Scientist: The target is the response regulatory domain of the Bacillus subtilis sensory transduction protein BceR: KLLLIEDDESLFHEIKDRLTGWSYDVYGIQDFSQVLQEFAAVNPDCVIIDVQLPKFDGFHWCRLIRSRSNVPILFLSSRDHPADMVMSMQLGADDFIQKPFHFDVLIAKIQAMF

The starting design is a minibinder of 81 residues: MSPEERAEEERVQARRFRFFEKVAAILADPAFADSLSDAQADWFVELLGRYRLQFDGEYFAAIAEAHETFKELVAEAKARR

In silico complex, binder last:
Amino acid sequence: KLLLIEDDESLFHEIKDRLTGWSYDVYGIQDFSQVLQEFAAVNPDCVIIDVQLPKFDGFHWCRLIRSRSNVPILFLSSRDHPADMVMSMQLGADDFIQKPFHFDVLIAKIQAMF
Amino acid sequence: MSPEERAEEERVQARRFRFFEKVAAILADPAFADSLSDAQADWFVELLGRYRLQFDGEYFAAIAEAHETFKELVAEAKARR
Repeated sequence: KLLLIEDDESLFHEIKDRLTGWSYDVYGIQDFSQVLQEFAAVNPDCVIIDVQLPKFDGFHWCRLIRSRSNVPILFLSSRDHPADMVMSMQLGADDFIQKPFHFDVLIAKIQAMF
Repeated sequence: MSPEERAEEERVQARRFRFFEKVAAILADPAFADSLSDAQADWFVELLGRYRLQFDGEYFAAIAEAHETFKELVAEAKARR
């Protein structure tokens, strides 16, 4: 199971379609104010999370998820800010990928989590 | 601790250390410390101190060294302000 926390519906469906082609089971978020509850309900094997989200950013949710789980977490970011990479690592993420990205790179990073 | 649990713990530490290695070059660059406000710099120093505690052995030693180096870079950046 993969939990993809991405509010851009076009990008979400593009990523989900590609990952489903690799036999991953991809879940999304219905309510971005309830990410932690939905994380618990899905119980994923890996989390892919966009830094830029409505309500609270991806760093907020990463911290909360990490406080409860050692699940692999991969960030997606559209910003080229070194501080974001340092912060993501310190909050418990396992890797970071800058948008735009090739799907081959995303797949490789997901496979490296296992 | 069972052998399976120890193996899983090692996998988690190794995975996170690989990400740390990517970040280490940023932490070692004086330009990064210079780019931070005093409050941001203090916050990153504190978080790195907590972060290193999840590791043991050689991983802990490597992160502790980077942490001390980053503290020095922050102190130097503050002195230049």

Where do they meet?

Colleague: The target offers a largely hydrophobic helical patch, including P82, M85, V86 and M89, beside the acidic pair D94 and D95. The binder's first helix spans both, with support from its second and third helices. All the structures and binding effects here are computed predictions, with no laboratory measurement behind them.

Scientist: The binder's R15 forms a salt bridge with the target's D94, hydrogen bonds to the N70 backbone and lies against P72 and M113. What does R15→V do?

Colleague: That mutant ranks far lower than the start, and the model cannot place it reliably. Valine is short and uncharged, so it probably cannot replace either arginine's reach or its polar bonds.

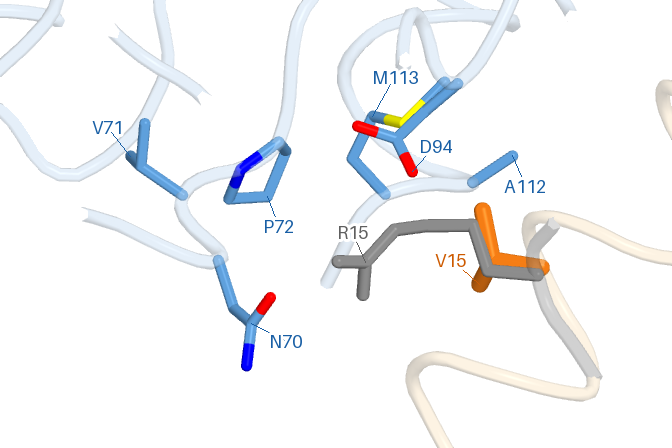
R15→V near target N70, P72, D94 and M113, with the old side chain gray, the new one orange and target residues blue. Only one of the repeated predictions is pictured each time, with dashes for its possible hydrogen bonds; only those that persist from model to model count as bonds in the text.

Scientist: And F20→I, where the binder's ring rests on the target's M89?

Colleague: It is predicted to bind much worse, with no dependable docking position. Methionine packs well against aromatic faces, and a branched isoleucine may be a poor substitute for that flat surface.

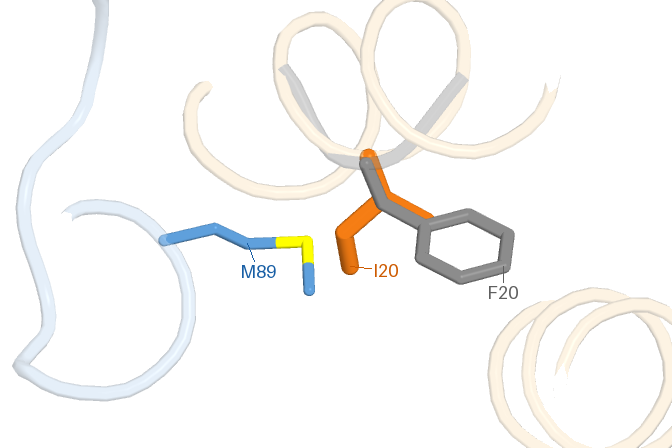
F20→I beside the target's M89.

Scientist: The binder's I26 touches the target's P82, M85 and V86. How does I26→Y fare?

Colleague: It ranks about level with the start, which remains the current lead. Tyrosine keeps only P82, and the binder's L27 loses the target's V86. This edge of the patch seems to tolerate some repacking.

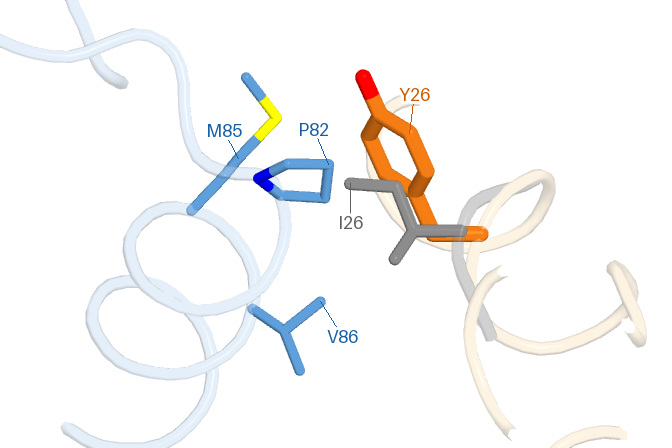
I26→Y with target P82, M85 and V86.

Scientist: What about V23→I? That valine sits among the target's M85, V86 and M89.

Colleague: The modelled interface deteriorates. Isoleucine keeps the same partners, but the binder's F19 loses contact with the target's M85. The extra carbon may crowd an already snug spot and disturb its neighbor.

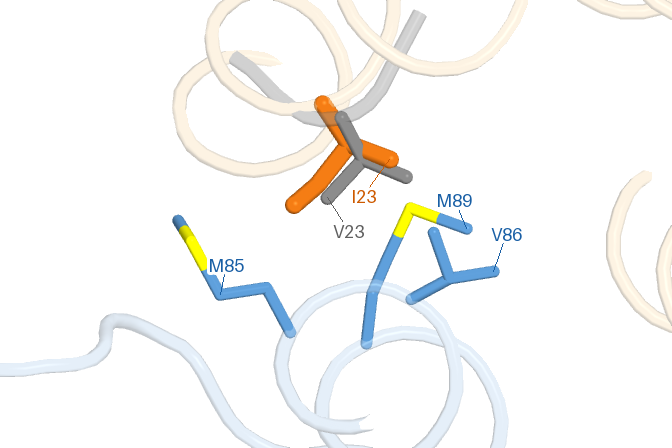
V23→I among target M85, V86 and M89.

Scientist: Take R15→F/F19→E/L48→A. Besides the arginine that pairs with the target's D94, it replaces the binder's F19, which covers target M85, S88, M89 and A93 through F96, and the binder's L48, which grazes target M89 and Q90.

Colleague: By the model, this mutant is far less likely to bind, and its placement is uncertain. Removing a salt bridge while putting a negative charge near the target's aspartates is a plausible cause, though the changes' shares cannot be separated.

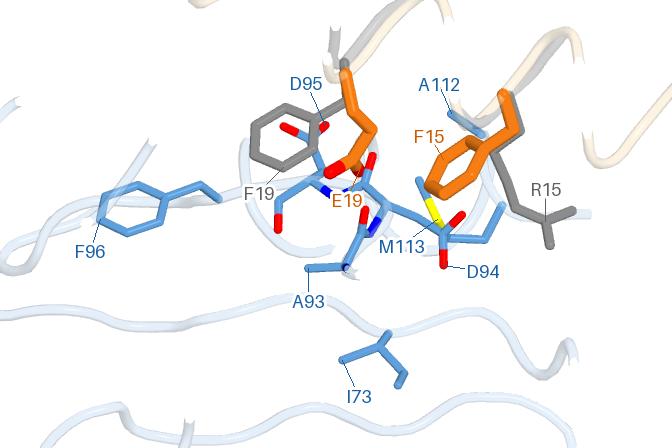
R15→F/F19→E overlaid on the earlier design's pose, near target D94, D95, F96 and M113.

Scientist: In the binder's third helix, L47 leans on the target's Q90. What happens with L47→G?

Colleague: It ranks higher and becomes the current lead. Glycine hardly reaches Q90, and the backbone hydrogen bond between the binder's F44 and that glutamine disappears. These losses do not explain the gain, though they suggest that neither contact is essential.

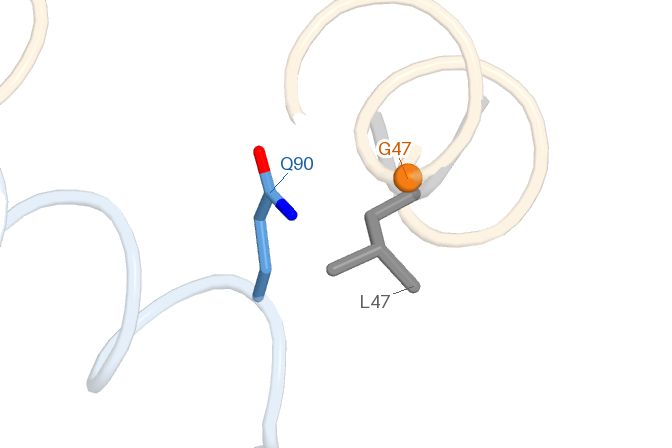
L47→G next to the target's Q90.

Scientist: With G47 carried forward, consider R15→V/R16→Y/L27→I. Both arginines bond to the target's D94 and N70, the second also lies against target R66, and the leucine touches target V86.

Colleague: Predicted binding is far worse, and no trustworthy arrangement emerges. Losing both salt bridges to D94 probably outweighs any relief of repulsion from the positive R66. The part played by the binder's I27 is unknown.

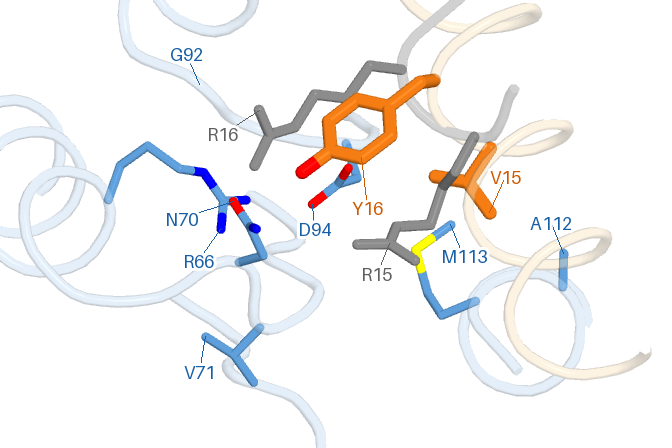
R15→V/R16→Y superimposed on the earlier design's pose, with target R66, N70 and D94.

Scientist: What of F19→V alone? In the current lead, that ring spans the target's M85, M89 and A93 through F96.

Colleague: The mutant ranks lower. Valine retains M89, D94 and F96 but gives up the rest. The binder's V23 picks up target F96, while its R18 loses a hydrogen bond to the target's A112 backbone. A small side chain apparently underfills this broad site.

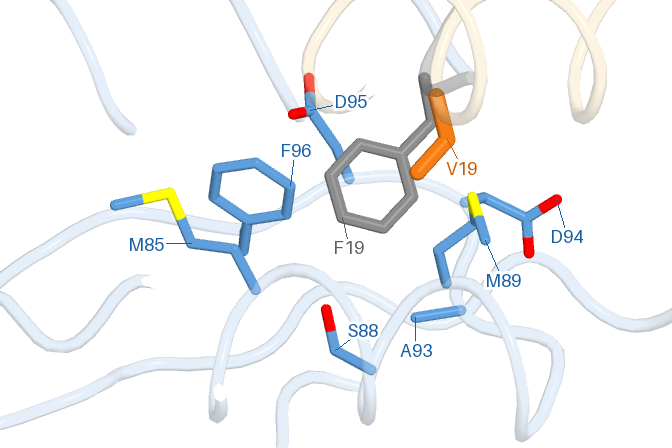
F19→V facing target M85, M89, D94 and F96.

Scientist: Suppose R15→V is made in the current lead, where the arginine still engages the target's N70, P72, D94 and M113.

Colleague: Here too it ranks far lower. Valine reaches the target's A112 instead, and binder I63 meets target M89. Meanwhile the binder's V12 and R16 both lose target N70, and R16 leaves target R66. The arginine at 15 seems to hold its neighbors in position as well.

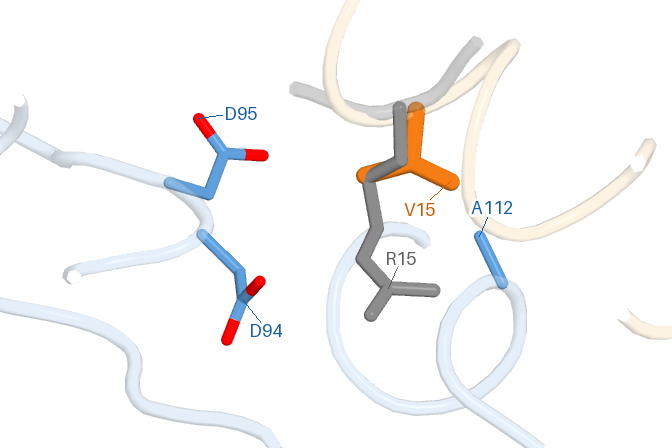
R15→V with the old binder laid onto the new pose, near target D94, D95 and A112.

Scientist: How about F19→Y/K22→H/F32→V? The first ring fills that broad site, the lysine pairs with the target's D95 near K109, and the second ring covers target P82, A83 and V86.

Colleague: The modelled interface deteriorates sharply. Tyrosine keeps most of the packing and hydrogen bonds to the target's S88 and M85 backbone, but histidine has no lasting partner and valine keeps only P82. Binder I26 also loses target V86, and binder F44 loses target M87. The new bonds apparently cannot offset the lost salt bridge and packing, although no single change can be blamed.

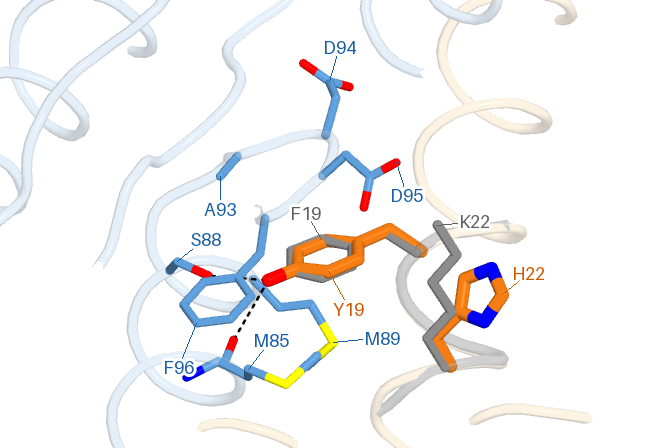
F19→Y/K22→H with target M85, S88, M89 and D95.

Scientist: And R15→H/R16→N/F32→V, replacing both arginines at the target's D94 and the ring over its P82, A83 and V86?

Colleague: The model finds binding much less likely and settles on no clear position. Histidine and asparagine can hydrogen bond, but probably lack the length and steady positive charge that suit D94. The smaller side chain at binder position 32 may add to the loss.

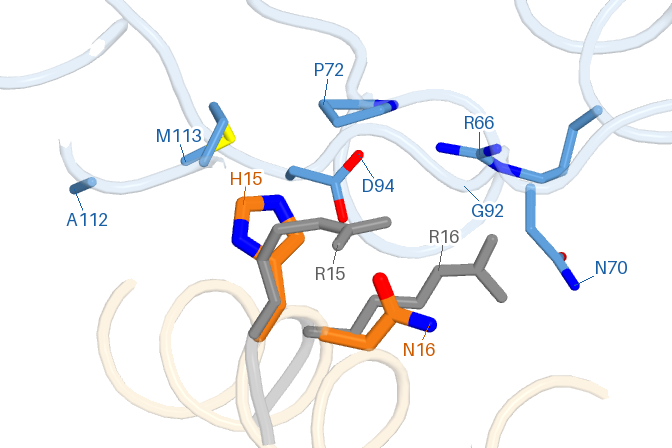
R15→H/R16→N placed on the earlier design's pose, beside target R66, N70, P72 and D94.

Scientist: A25→P/H67→Y/E72→R alters binder residues with no consistent hold on the target. Where does it rank?

Colleague: Higher, so it becomes the current lead, keeping G47. The new residues make no stable target contacts either, leaving the gain unexplained. An effect on the binder's own shape is possible, since proline constrains the backbone, but none of the three can be credited individually.

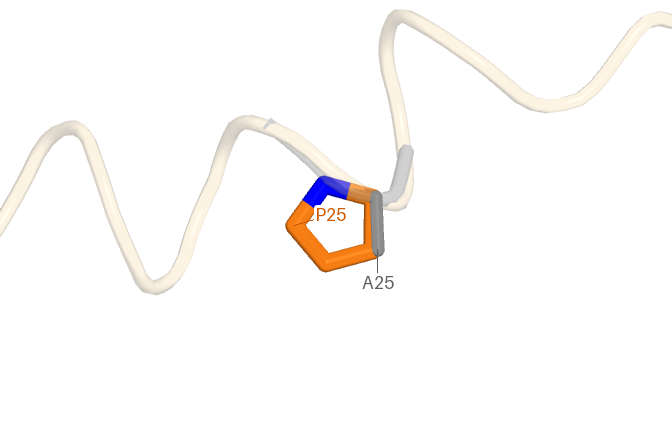
A25→P, with no target residue near enough to draw.

Scientist: From that new lead, what does F60→R do? The phenylalanine is in the binder's fourth helix, without a regular target partner.

Colleague: Predicted binding is essentially unchanged, and the change is not kept. Arginine also finds no steady partner, which probably explains why such different chemistry matters so little.

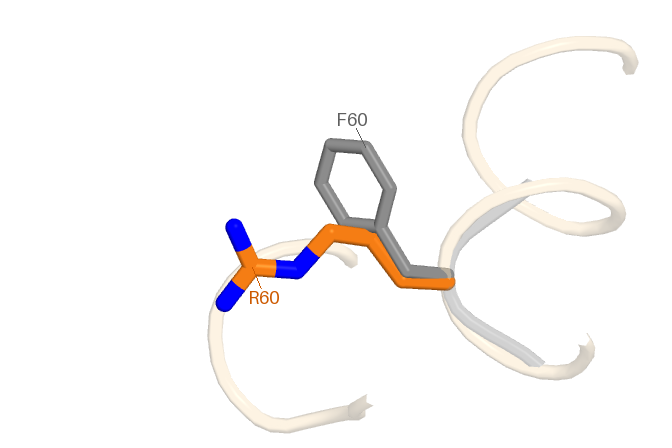
F60→R, with no target residue within drawing range.

Scientist: The binder's W43 lies against the target's M87. What about W43→S?

Colleague: The ranking is about the same, so the current lead stays. Serine only brushes the target's Q90, and the binder's F44 regains its backbone hydrogen bond with that residue. The tryptophan's packing appears dispensable, or else compensated.

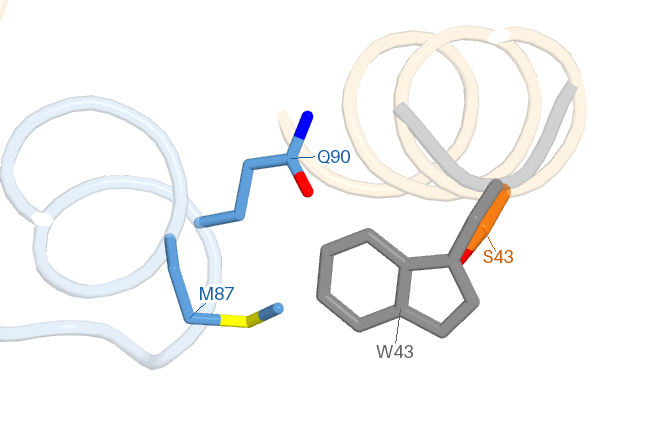
W43→S near target M87 and Q90.

Scientist: Consider R15→Y/R16→Y/I26→Y, replacing the arginines at the target's D94 and N70 and the isoleucine on its P82, M85 and V86.

Colleague: This one is predicted to bind far worse, and its docking is unresolved. Since I26→Y alone makes little difference in the starting design, suspicion falls on the arginine changes. Tyrosines supply bulk but no positive charge for D94.

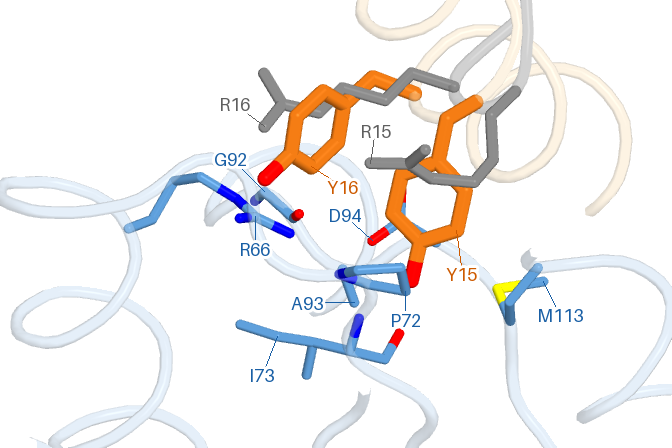
R15→Y/R16→Y laid over the earlier design's pose, with target R66, P72, D94 and M113.

Scientist: What happens with R11→K/R16→V/K22→L? The binder's R11 has no persistent contact, while its R16 and K22 form salt bridges to the target's D94 and D95, respectively.

Colleague: It ranks much lower. The new lysine stays unengaged, valine just skims D94, and leucine scarcely meets target M85 and D95. The binder's R15 also ends up near the target's like-charged R66. The combination suggests that R15 alone cannot satisfy the acidic pair.

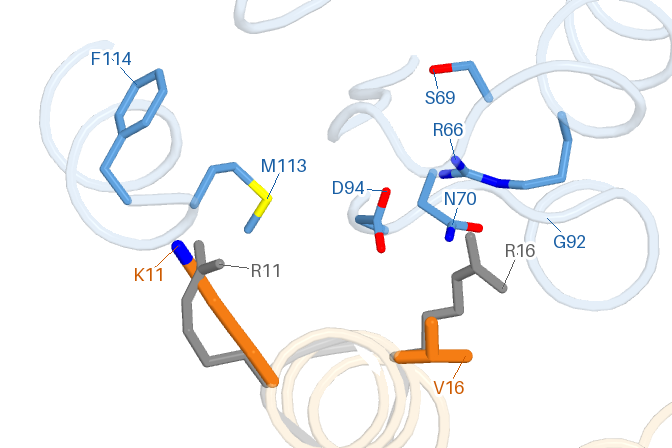
R11→K/R16→V with target R66, N70, D94 and M113.

Scientist: And F19→L/I26→L/F44→L? These cover, in turn, the broad site by the target's F96, its P82, M85 and V86, and its A83, V86 and M87.

Colleague: By the model, it is less likely to bind. On the target, position 19 loses M85 and F96, position 26 keeps only P82, and position 44 loses A83. Elsewhere, binder W43 leaves target M87, binder R15 nears target R66, and binder L48 gains a backbone hydrogen bond with target Q90. All three replacements are hydrophobic, so their combined cost probably reflects size and shape.

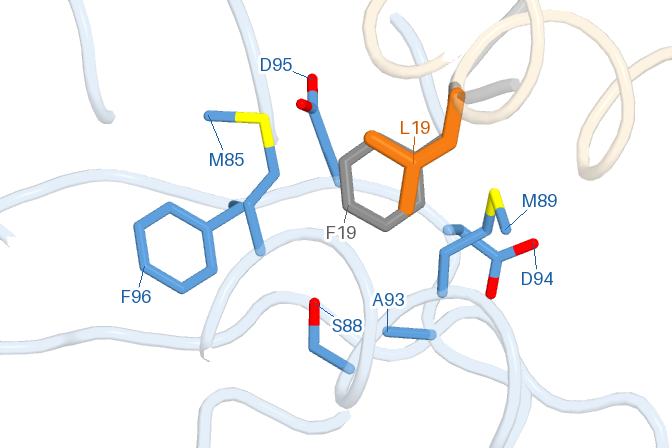
F19→L beside target M85, M89, D94 and F96.

Scientist: In A28→K/F44→L/L48→F, the alanine has no settled contact, the phenylalanine covers target A83, V86 and M87, and the leucine grazes target M89 and Q90. How does that compare?

Colleague: The modelled interface gets worse. Lysine finds no partner, and the new leucine only brushes V86 and Q90. The new ring rests on M89, with a backbone hydrogen bond to Q90. A ring at binder position 48 seems not to replace one at 44, though neither change is isolated.

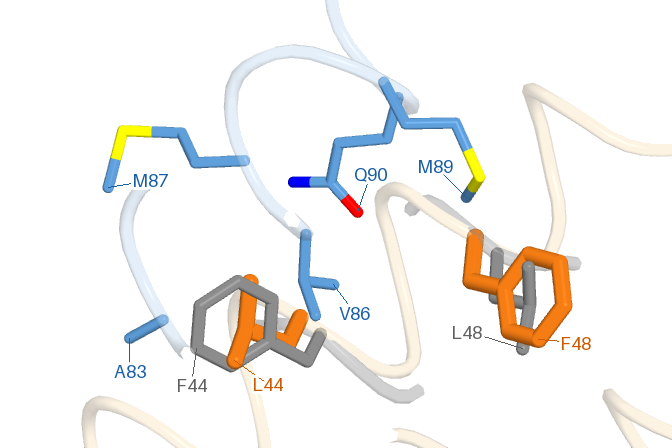
F44→L/L48→F along target A83, V86, M87, M89 and Q90.

Scientist: What about F19→N, putting a small polar group where the ring meets the target's M85, M89 and A93 through F96?

Colleague: It ranks lower. Asparagine hydrogen bonds to the A93 backbone and touches D94, but the wider packing disappears, and binder V23 loses target M85. As with valine, incomplete filling is the likely problem.

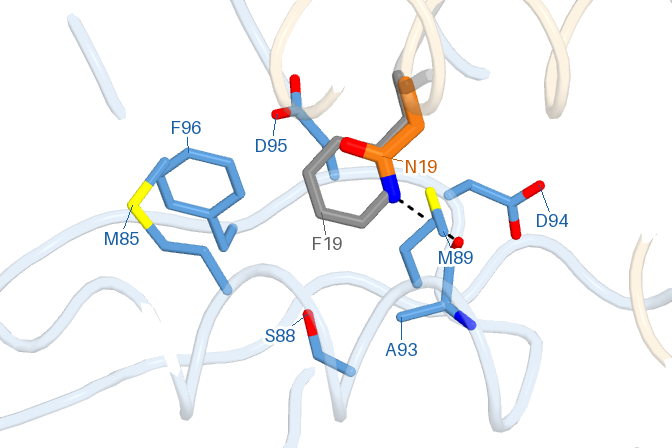
F19→N with target M85, M89, A93 and D94.

Scientist: Which design comes out best overall?

Colleague: The one carrying A25→P/L47→G/H67→Y/E72→R, which ranks far higher than the start and has a confidently predicted interface. Its sequence is: MSPEERAEEERVQARRFRFFEKVAPILADPAFADSLSDAQADWFVEGLGRYRLQFDGEYFAAIAEAYETFKRLVAEAKARR

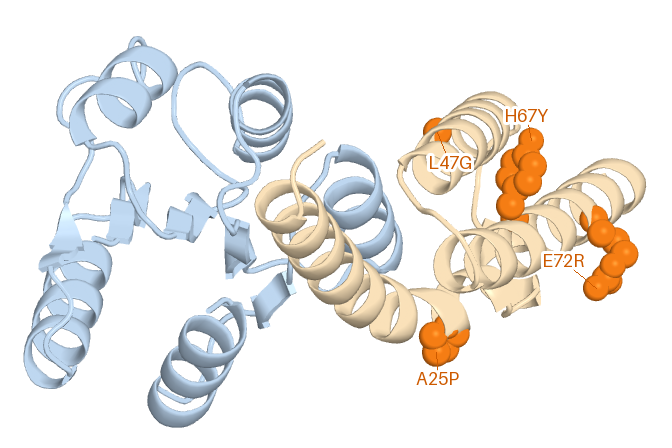
The whole final complex, with the target pale blue, the binder pale orange and side chains differing from the start as orange spheres.

Scientist: So what does this target want from a binder?

Colleague: The predictions favor long, positive side chains facing the target's acidic pair: the binder's R15 and R16 at D94, and its K22 at D95. The case is clearest for R15, since the other two change only in combinations.

For the hydrophobic patch, they favor phenylalanine at binder positions 19 and 20 and a compact valine at 23, with less direct support for rings at 32 and 44. Binder positions 26, 43 and 60 each tolerate a very different residue. Glycine is preferred to leucine at 47, and P25, Y67 and R72 are favored as a group, for reasons the contacts do not reveal.

By the model, the things to avoid are neutralizing the binder's salt bridge partners, shrinking its central rings, crowding position 23 and trading broad packing for an isolated hydrogen bond.